# Reading an antibody interface on a PaaI thioesterase, one substitution at a time

## The target and its site

The target is acyl-coenzyme A thioesterase PaaI from Actinomycetota, a member of an enzyme family that cleaves the thioester bond in acyl-CoA molecules.

Target sequence: MQRDRASAALGMTVQVDEPGRAVVSMVVRDDMLNGFSITHGGMMFSLADTAFALACNEDDRVTVAAGADITFLKSTTAGQTLTATAVRRVISGRTGLYDVTVTDETGDAVAEFRGRSVITNRA

The binder is an antibody Fv, a heavy chain (HC) paired with a light chain (LC), each numbered straight through from its first residue.

Starting design, HC and LC: VH: EVQLVESGGGLVQPGGSLRLSCAASGFLFWKAVIHWVRQAPGKGLEWVASIQLYFGTTYYADSVKGRFTISADTSKNTAYLQMNSLRAEDTAVYYCARGLQAGVVRDAFAYWGQGTLVTVSS VL: DIQMTQSPSSLSASVGDRVTITCRASQSISNYLAWYQQKPGKAPKLLIYSASTLQSGVPSRFSGSRSGTDFTLTISSLQPEDFATYYCQQAYSPLSTFGQGTKVEIK

Folding the sequences together gives this model.
């Protein structure tokens, strides 16, 4: 398993890592902003996806993403701390669904993300 | 069952090098945080270094920064502590440890190996 | 760096005694405080995390509490197997630090 260089470059910190639940935070930097000086949607997706990846890897079987979608609810900018909370919704066979809410410091939802996972046969 | 087993300790001269290994099992190594903690004879515990494997992020105590390197090989479920420019004060039992939550750096150390002795002596 | 000042450095007590060990942080660390027991020749064993939560398998005679930056480990009725050295640890920072330890000797 290769380390996640993209997440490392973004300065993400794991706050919670439990079976089916993960919490990851990130401070928005100036170099994460789009042309309107708000947090780039790709940065928010990366944060949510990281929390999803940790949450869905619950045991010694490797689980990979099979798809995801994100809805942006509130703009954010440099200096804010964003928190992604991923929780397992359901596992059916080898397929899992996980919901991720990204919040700001006030607890307001700034994005909602749903990930679909597939459990592999790899250990 | 979470298991951590250190190896690689021994006698080395000041200025020498030694590589410690921490073989891990019973959890998803690739997303985990591994810590090294040392204890000089008759002394207390001193945290040395940590690696968050998922991100590759490393942390070092000031006493070892620039001389020690923490790393890992996820294909072997093994973390390493490369110790260079060793000094007499580096003499200690070296433990590897994992927190309560595998991927969390800011955590209490729930799982410990049995330690490996490093002696730095002329 | 966050310094953890632990007291006393040693104590002697009889079986059945109530034993109290304290640890003071040099700054606020919230509840990110753990207590460990270590017997000679063995690795440390986690007793308490988050200042007051007992680790699984730890006897209920052990308890932890917090008042601001002061943290206390209490053994309500000392048993012969509690002869050990005890350490506190802050887990608030990625740069973790331990107290210097308290050796508990049974008369």
């Amino acid at each position: 398993m290769q380390r996640d260089r993209a997440s490392a470059a973004l300065g993400m910190t794991v706050q919670v890592d439990e079976p089916g639940r993960a919490v990851v935070s990130m401070v928005v930097r100036d170099d994460m902003l789009n042309g309107f000086s708000i947090t780039h949607g790709g940065m928010m997706f990366s944060l949510a996806d990281t929390a999803f990846a940790l949450a869905c890897n619950e045991d010694d079987r490797v689980t990979v993403a099979a798809g995801a979608d994100i809805t942006f609810l509130k703009s954010t900018t440099a200096g804010q701390t964003l928190t992604a909370t991923a929780v397992r919704r359901v596992i059916s066979g080898r397929t899992g669904l996980y919901d991720v809410t990204v919040t700001d410091e006030t607890g307001d939802a700034v994005a909602e993300f749903r990930g679909r996972s597939v459990i592999t046969n790899r250990a | 069952e979470v298991q951590l087993v250190e190896s690689g300790g021994g006698l080395v001269q000041p200025g020498g090098s030694l590589r410690l290994s921490c073989a891990a099992s019973g959890f998803l190594f690739w997303k985990a945080v591994i810590h090294w903690v040392r204890q000089a004879p008759g002394k207390g515990l001193e945290w040395v270094a940590s690696i968050q494997l998922y991100f590759g992020t490393t942390y070092y105590a000031d006493s070892v920064k620039g001389r020690f390197t923490i790393s890992a090989d996820t294909s072997k479920n093994t973390a390493y502590l490369q110790m260079n420019s060793l000094r007499a004060e580096d003499t200690a039992v070296y433990y590897c440890a994992r927190g309560l939550q595998a991927g969390v750096v800011r955590d209490a150390f729930a799982y410990w190996g049995q330690g490996t002795l490093v002696t730095v002596s002329s | 760096d966050i310094q953890m000042t632990q007291s006393p450095s040693s104590l002697s007590a009889s079986v059945g005694d109530r034993v109290t060990i304290t640890c003071r942080a040099s700054q606020s660390i919230s509840n990110y405080l753990a207590w460990y027991q270590q017997k000679p020749g063995k690795a440390p064993k986690l007793l308490i995390y988050s200042a007051s939560t007992l680790q699984s398998g730890v006897p209920s005679r052990f308890s932890g509490s917090r008042s601001g930056t002061d943290f206390t480990l209490t053994i309500s009725s000392l048993q012969p197997e509690d002869f050990a050295t005890y350490y506190c640890q802050q887990a608030y920072s990625p740069l973790s630090t331990f107290g210097q330890g308290t050796k508990v000797e049974i008369k």

The site combines the target's flexible N-terminus (Met1 to Asp4), a greasy patch around Ala8, Met12, Val14 and Leu54, and an acidic stretch with Asp17, Glu58, Asp59 and Asp60. In the starting model, the HC makes all the notable contacts. HC Phe55 fills the greasy patch, HC Trp30 covers Met1 and Asn57, and HC Lys31 forms a salt bridge with Asp17. Nothing here was measured in a lab: the structures and the binding outcomes are all computational predictions.

## CDR-H2 beside the target's N-terminus

Should HC L53W be avoided? Leu53 sits in CDR-H2, where it just grazes target Arg3.

Prediction: not necessarily; it's neutral, and the starting design stays the best so far. The modelled Trp53 packs against Met1, Gln2 and Arg3, and its backbone hydrogen-bonds to Arg3. Those added contacts bring no predicted gain, and the model doesn't show why.

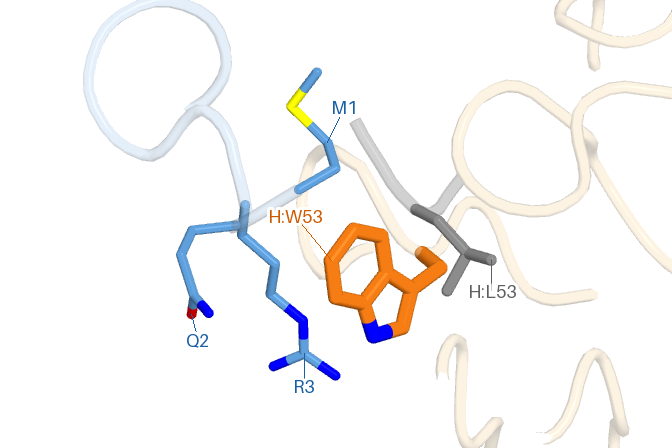
HC L53W in close-up, with the old side chain in gray, the new one in orange, and target residues Met1, Gln2 and Arg3 in blue. The close-ups each come from a single predicted structure, whose polar contacts are dashed; the text counts only contacts that most of the models share.

Is the variant combining HC L28V, L53I and A102R a poorer binder of the target than the best design so far? Leu28, in CDR-H1, packs on Asn57, Asp59 and Asp60. Leu53 grazes Arg3, and Ala102, in CDR-H3, grazes Asp17.

Prediction: no, it is a far better binder, and it becomes the best design so far. Arg102 now forms a salt bridge with Asp17, and its side chain hydrogen-bonds to the backbones of Asp17 and Glu58. Val28 keeps Asp59 and Asp60 but lets go of Asn57, while Ile53 still only grazes Arg3. A positive charge in acidic surroundings is a plausible reason, but three substitutions arrived together, so none can claim the credit yet.

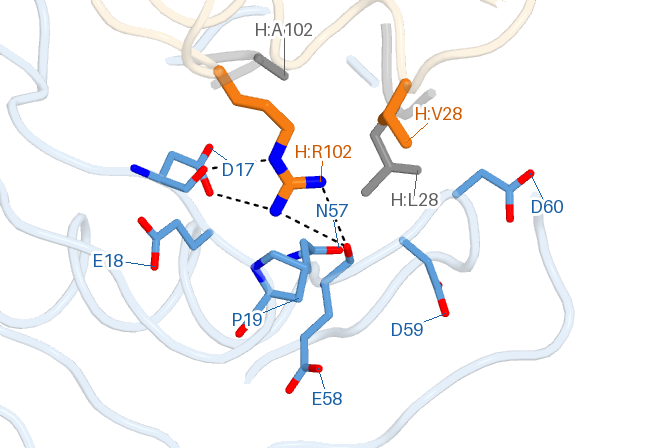
HC L28V and A102R, with target residues Asp17, Glu58, Asp59 and Asp60 among those drawn.

I only have budget for variants that improve binding. Does HC I53W qualify? It puts tryptophan back at position 53, this time in the new background, where Ile53 merely grazes Arg3.

Prediction: it doesn't; binding goes down sharply. Trp53 again packs on Met1, Gln2 and Arg3, but HC Thr74 loses its hydrogen bond to the Met1 backbone and HC Lys31 loses its packing on Asn57. The bulky ring may gain its contacts at its neighbors' expense. The best design so far keeps Ile53.

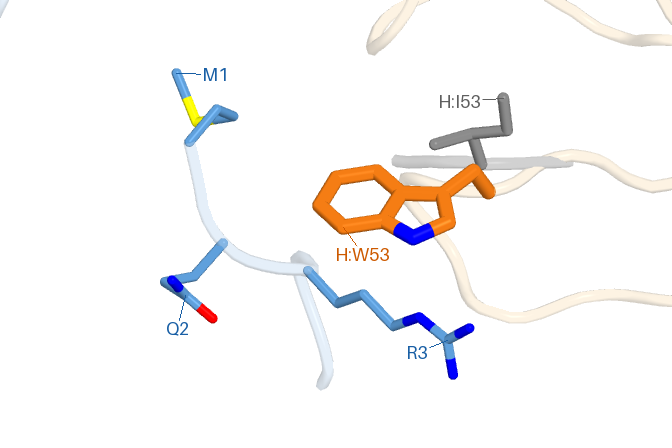
HC I53W, shown with target residues Met1, Gln2 and Arg3.

## CDR-H1 at the acidic edge, CDR-H2 in the greasy patch

Judge the HC V28I variant: does binding to the target drop? Val28 packs on Asp59 and Asp60.

Prediction: no, it climbs, and Ile28 is carried forward. Oddly, the contacts thin out: Ile28 packs only on Asp59, and Arg102 loses its hydrogen bond to the Glu58 backbone. The contacts don't explain this predicted gain.

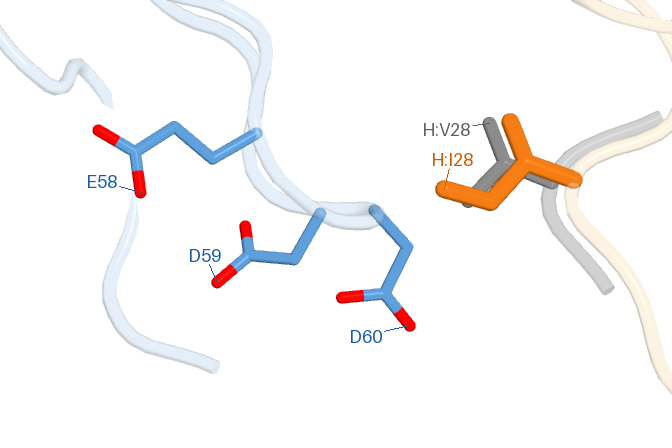
HC V28I, with target residues Glu58, Asp59 and Asp60.

Should the trio HC I28R, Y54F and F55R be avoided? Ile28 packs on Asp59. Tyr54 packs on Met1, Asp4 and target Leu54, and shares a backbone-to-backbone hydrogen bond with Asp4. Phe55 lies against Asp4, Ser7, Ala8, Met12, Val14 and Thr50.

Prediction: yes, binding drops steeply, and the best design so far is unchanged. The model finds no arrangement it can trust, so there are no new contacts to read. Putting a charged arginine where Phe55 met a largely nonpolar surface is a likely problem, though the blame can't be divided among three substitutions.

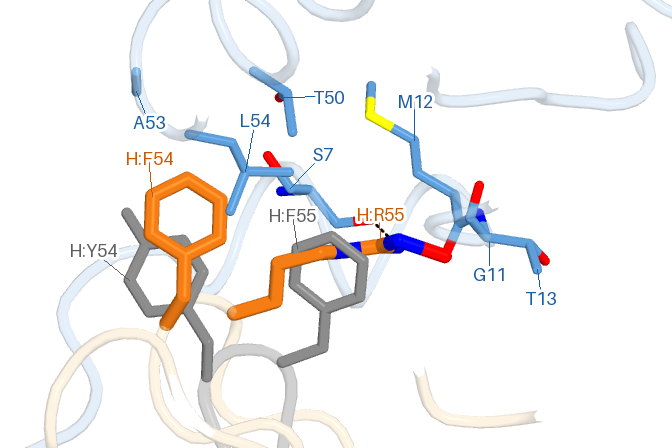
HC Y54F and F55R, with target residues Ser7, Met12, Thr50 and Leu54 among those drawn.

Is the HC I53W variant a poorer binder of the target than the best design so far? This is the same substitution again, now alongside Ile28. Ile53 still only grazes Arg3.

Prediction: yes, a far poorer binder, so Ile53 stays. Trp53 packs on Met1, Gln2 and Arg3 as before. Thr74 again loses its hydrogen bond to Met1, and Arg102 loses both its packing on Asp17 and its hydrogen bond to that residue's backbone. As before, the size of the ring may be unsettling contacts nearby.

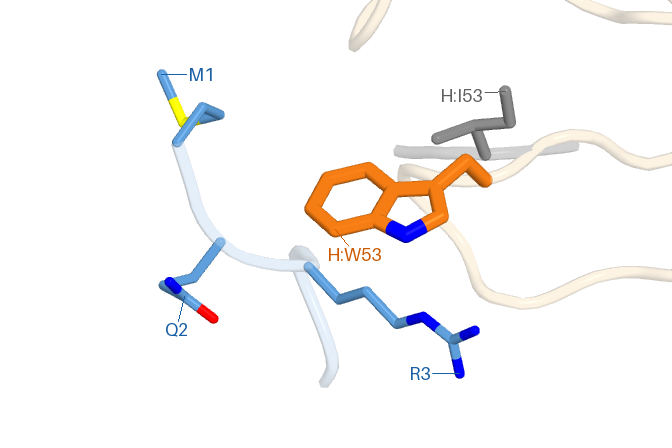
HC I53W in the Ile28 background, with target residues Met1, Gln2 and Arg3.

## CDR-H3 along the Asp17 strand

I only have budget for variants that improve binding. Does HC Q101R qualify? In the current model, Gln101 does no more than brush target Gln15.

Prediction: it doesn't; binding is flat, and Gln101 is kept. Arg101 brushes Gln15 in the same way. With so little contact before or after, there is probably little for the substitution to change.

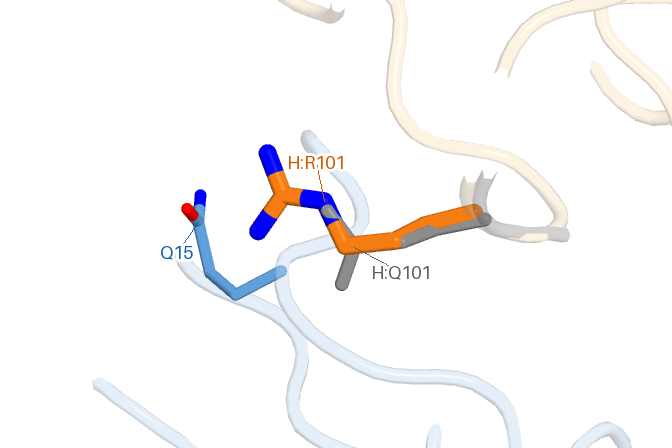
HC Q101R, with target residue Gln15.

Judge the variant with HC G56R, R102T and V104Y: does binding to the target drop? Gly56, in CDR-H2, grazes Arg3. Arg102 holds Asp17 through a salt bridge, packing and a hydrogen bond to its backbone. Val104 packs on Gln15.

Prediction: yes, it drops a long way, and the best design so far stands. No reliable pose emerges, so the new side chains can't be placed. Threonine has no charge with which to replace the salt bridge to Asp17, which may matter here, but the other two substitutions could be just as responsible.

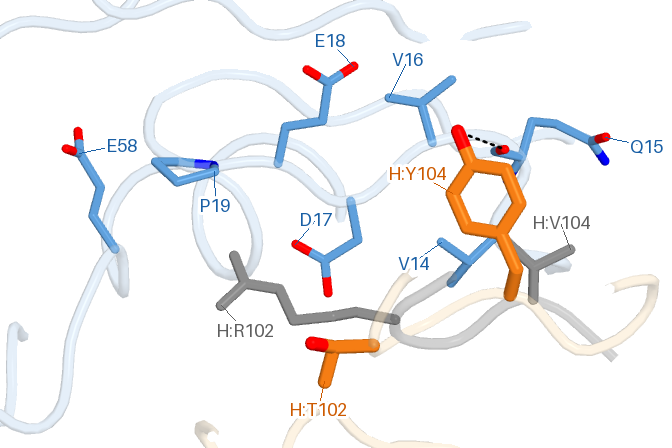
HC R102T and V104Y, with target residues Gln15, Val16, Asp17 and Glu58 among those drawn.

Should HC R102I be avoided? This substitution changes Arg102 alone, along with its salt bridge, packing and hydrogen bond at Asp17.

Prediction: yes, binding drops sharply, and Arg102 stays. Ile102 still packs on Asp17, but the salt bridge and hydrogen bond are gone. HC Gln101 picks up a hydrogen bond to the Asp17 backbone, apparently without making up the loss. The likely reason is that an uncharged side chain can't pair with the aspartate.

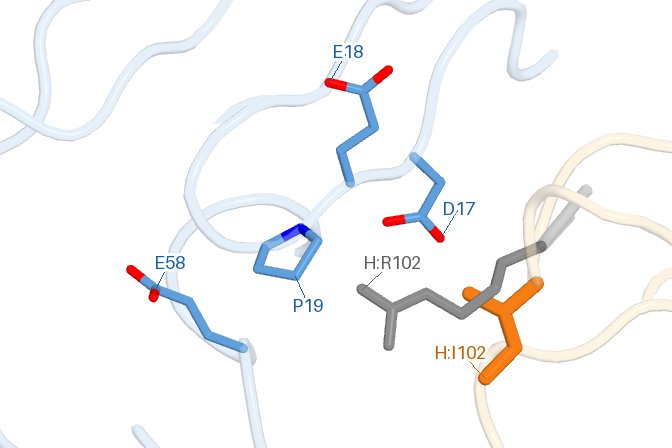
HC R102I, with target residues Asp17, Glu18, Pro19 and Glu58.

Is the variant with HC Y54W, F55R and R102L a poorer binder of the target than the best design so far? Tyr54 covers Met1, Asp4 and target Leu54, Phe55 fills the greasy patch, and Arg102 pairs with Asp17.

Prediction: yes, a much poorer binder, and nothing is carried forward. Once more the model offers no dependable pose. The variant both loses a charge beside Asp17 and places one against the greasy patch, so either change could contribute, and the trial can't separate them.

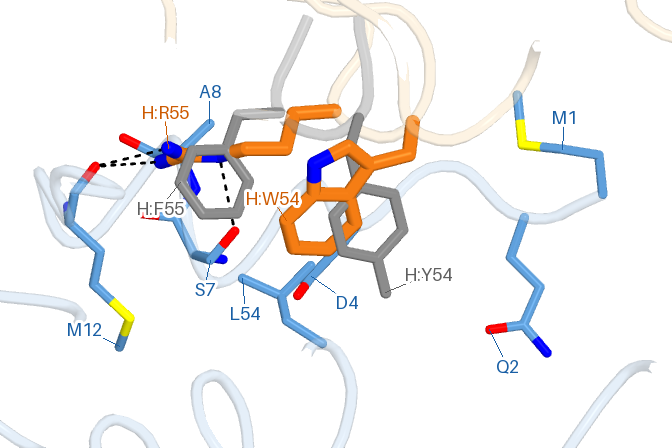
HC Y54W and F55R, with target residues Met1, Asp4, Met12 and Leu54 among those drawn.

## Single positions across the three HC loops

I only have budget for variants that improve binding. Does HC I53L qualify? Ile53 and leucine are the same size and equally greasy, and Ile53 just grazes Arg3.

Prediction: it doesn't; binding goes down, though less than with tryptophan here. Leu53 grazes Arg3 too. Around it, Tyr54 gains a hydrogen bond to Asp4 but loses its packing on Met1. These mixed changes don't settle the cause, and Ile53 remains.

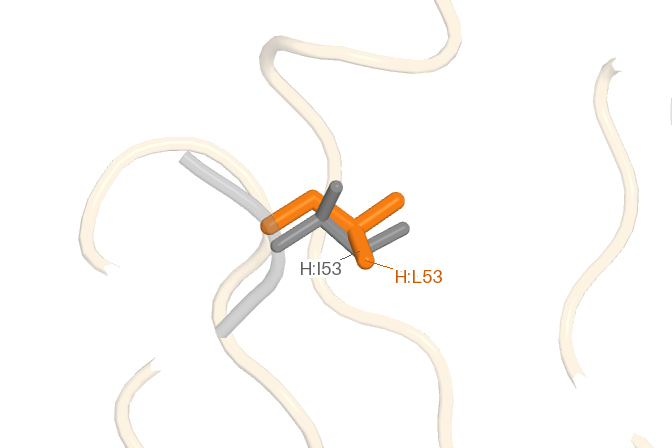
HC I53L, with no target residue close enough to be drawn.

Judge the HC W30Y variant: does binding to the target drop? Trp30, in CDR-H1, packs on Met1 and Asn57.

Prediction: yes, it drops heavily, so Trp30 is kept. Tyr30 still packs on Met1 but no longer on Asn57. The smaller aromatic ring probably covers less of the target.

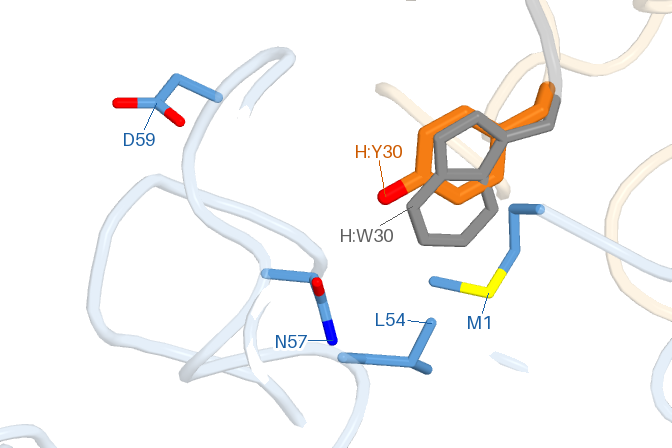
HC W30Y, with target residues Met1, Leu54, Asn57 and Asp59.

Should HC R102L be avoided? Arg102 is again the only residue changed, with its salt bridge and hydrogen bond to Asp17 at stake.

Prediction: yes, binding drops by a wide margin, and Arg102 stays. Leu102 only skims Asp17, and Lys31 loses its packing on Asp17 and Asn57. As with isoleucine, the missing positive charge is the likeliest reason.

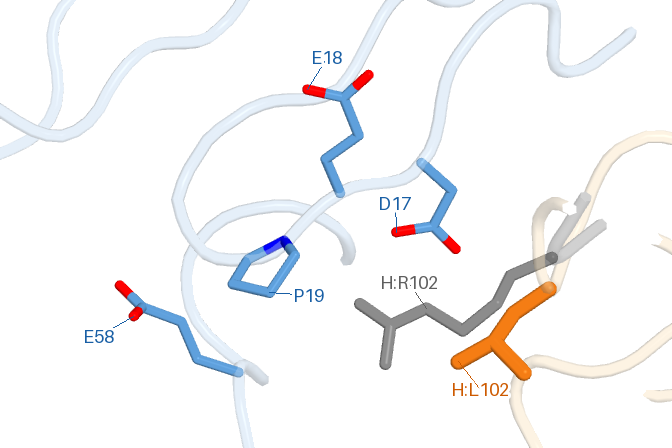
HC R102L, with target residues Asp17, Glu18, Pro19 and Glu58.

Is the HC I53Y variant a poorer binder of the target than the best design so far? Ile53 has only its slight contact with Arg3 to lose.

Prediction: yes, a far poorer binder, so Ile53 holds its place. Tyr53 packs on Arg3, and its side chain hydrogen-bonds to the Met1 backbone, but Thr74 loses its own bond there. The larger side chain may simply be displacing a contact that already worked.

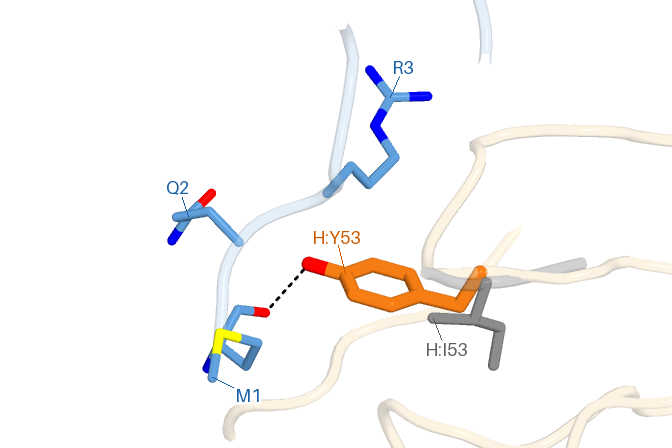
HC I53Y, with target residues Met1, Gln2 and Arg3.

I only have budget for variants that improve binding. Does HC W30F qualify? Trp30 still spans Met1 and Asn57.

Prediction: it doesn't; binding goes down steeply, and Trp30 is retained. Phe30 loses both partners and just touches Asp59, while Tyr54 lets go of Met1. Like tyrosine, phenylalanine is probably too small to provide tryptophan's coverage.

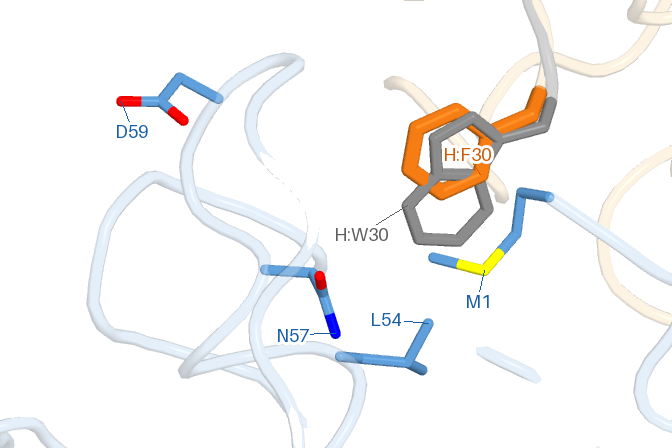
HC W30F, with target residues Met1, Leu54, Asn57 and Asp59.

Judge the HC G103M variant: does binding to the target drop? Gly103, in CDR-H3, has no side chain to offer and grazes Val14.

Prediction: no, it climbs, and Met103 joins the best design so far. It packs on Val14, Asp17 and target Leu54, and Arg102 regains its hydrogen bond to the Glu58 backbone. A greasy side chain meeting Val14 and Leu54 is a reasonable explanation.

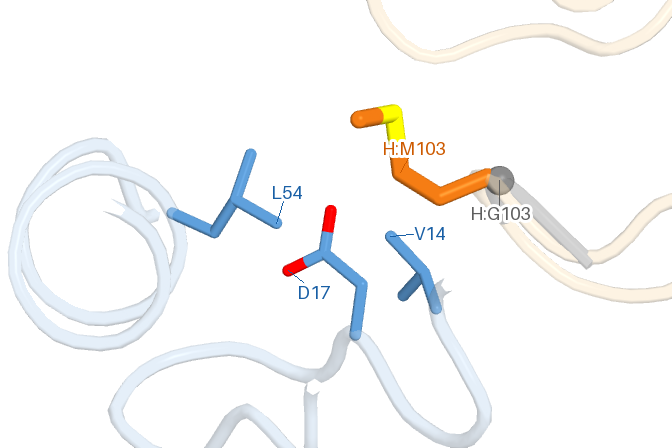
HC G103M, with target residues Val14, Asp17 and Leu54.

## What this target wants from a binder

The overall best design carries four HC substitutions relative to the start, L28I, L53I, A102R and G103M, and is predicted to bind far better.

Final design, HC and LC: VH: EVQLVESGGGLVQPGGSLRLSCAASGFIFWKAVIHWVRQAPGKGLEWVASIQIYFGTTYYADSVKGRFTISADTSKNTAYLQMNSLRAEDTAVYYCARGLQRMVVRDAFAYWGQGTLVTVSS VL: DIQMTQSPSSLSASVGDRVTITCRASQSISNYLAWYQQKPGKAPKLLIYSASTLQSGVPSRFSGSRSGTDFTLTISSLQPEDFATYYCQQAYSPLSTFGQGTKVEIK

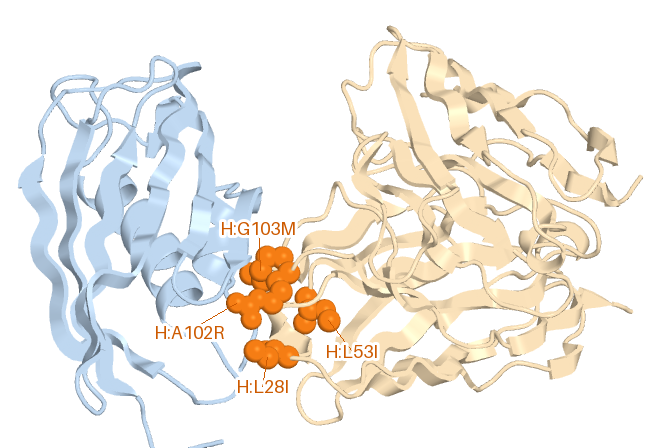
The whole final complex, with the target in pale blue, the binder in pale orange, and the side chains that differ from the start as orange spheres.

The predictions favor a positive charge facing Asp17. At HC 102, arginine is the clearest case, since isoleucine and leucine each cost a great deal on their own. HC Lys31 also pairs with Asp17, but it was never varied.

They favor tryptophan at HC 30, across Met1 and Asn57; tyrosine and phenylalanine both fall well short. At HC 103, methionine improves on glycine by reaching Val14 and Leu54.

HC 53 is less intuitive. Isoleucine is preferred in the improved designs, where leucine is worse and tryptophan and tyrosine far worse, even though both aromatics touch more of the target. Tryptophan was neutral in the starting design, so the background matters. At HC 28, isoleucine beats valine for reasons the contacts leave open.

HC Tyr54 and Phe55 appear to anchor CDR-H2, with Phe55 in the greasy patch. Arginine at 55 is best avoided, but that advice is tentative, because it was only tried alongside other substitutions. HC 101 seems tolerant, at least of arginine. The broader lesson is to match charge to Asp17 and greasy side chains to the greasy patch, and not to assume that more contacts mean stronger predicted binding.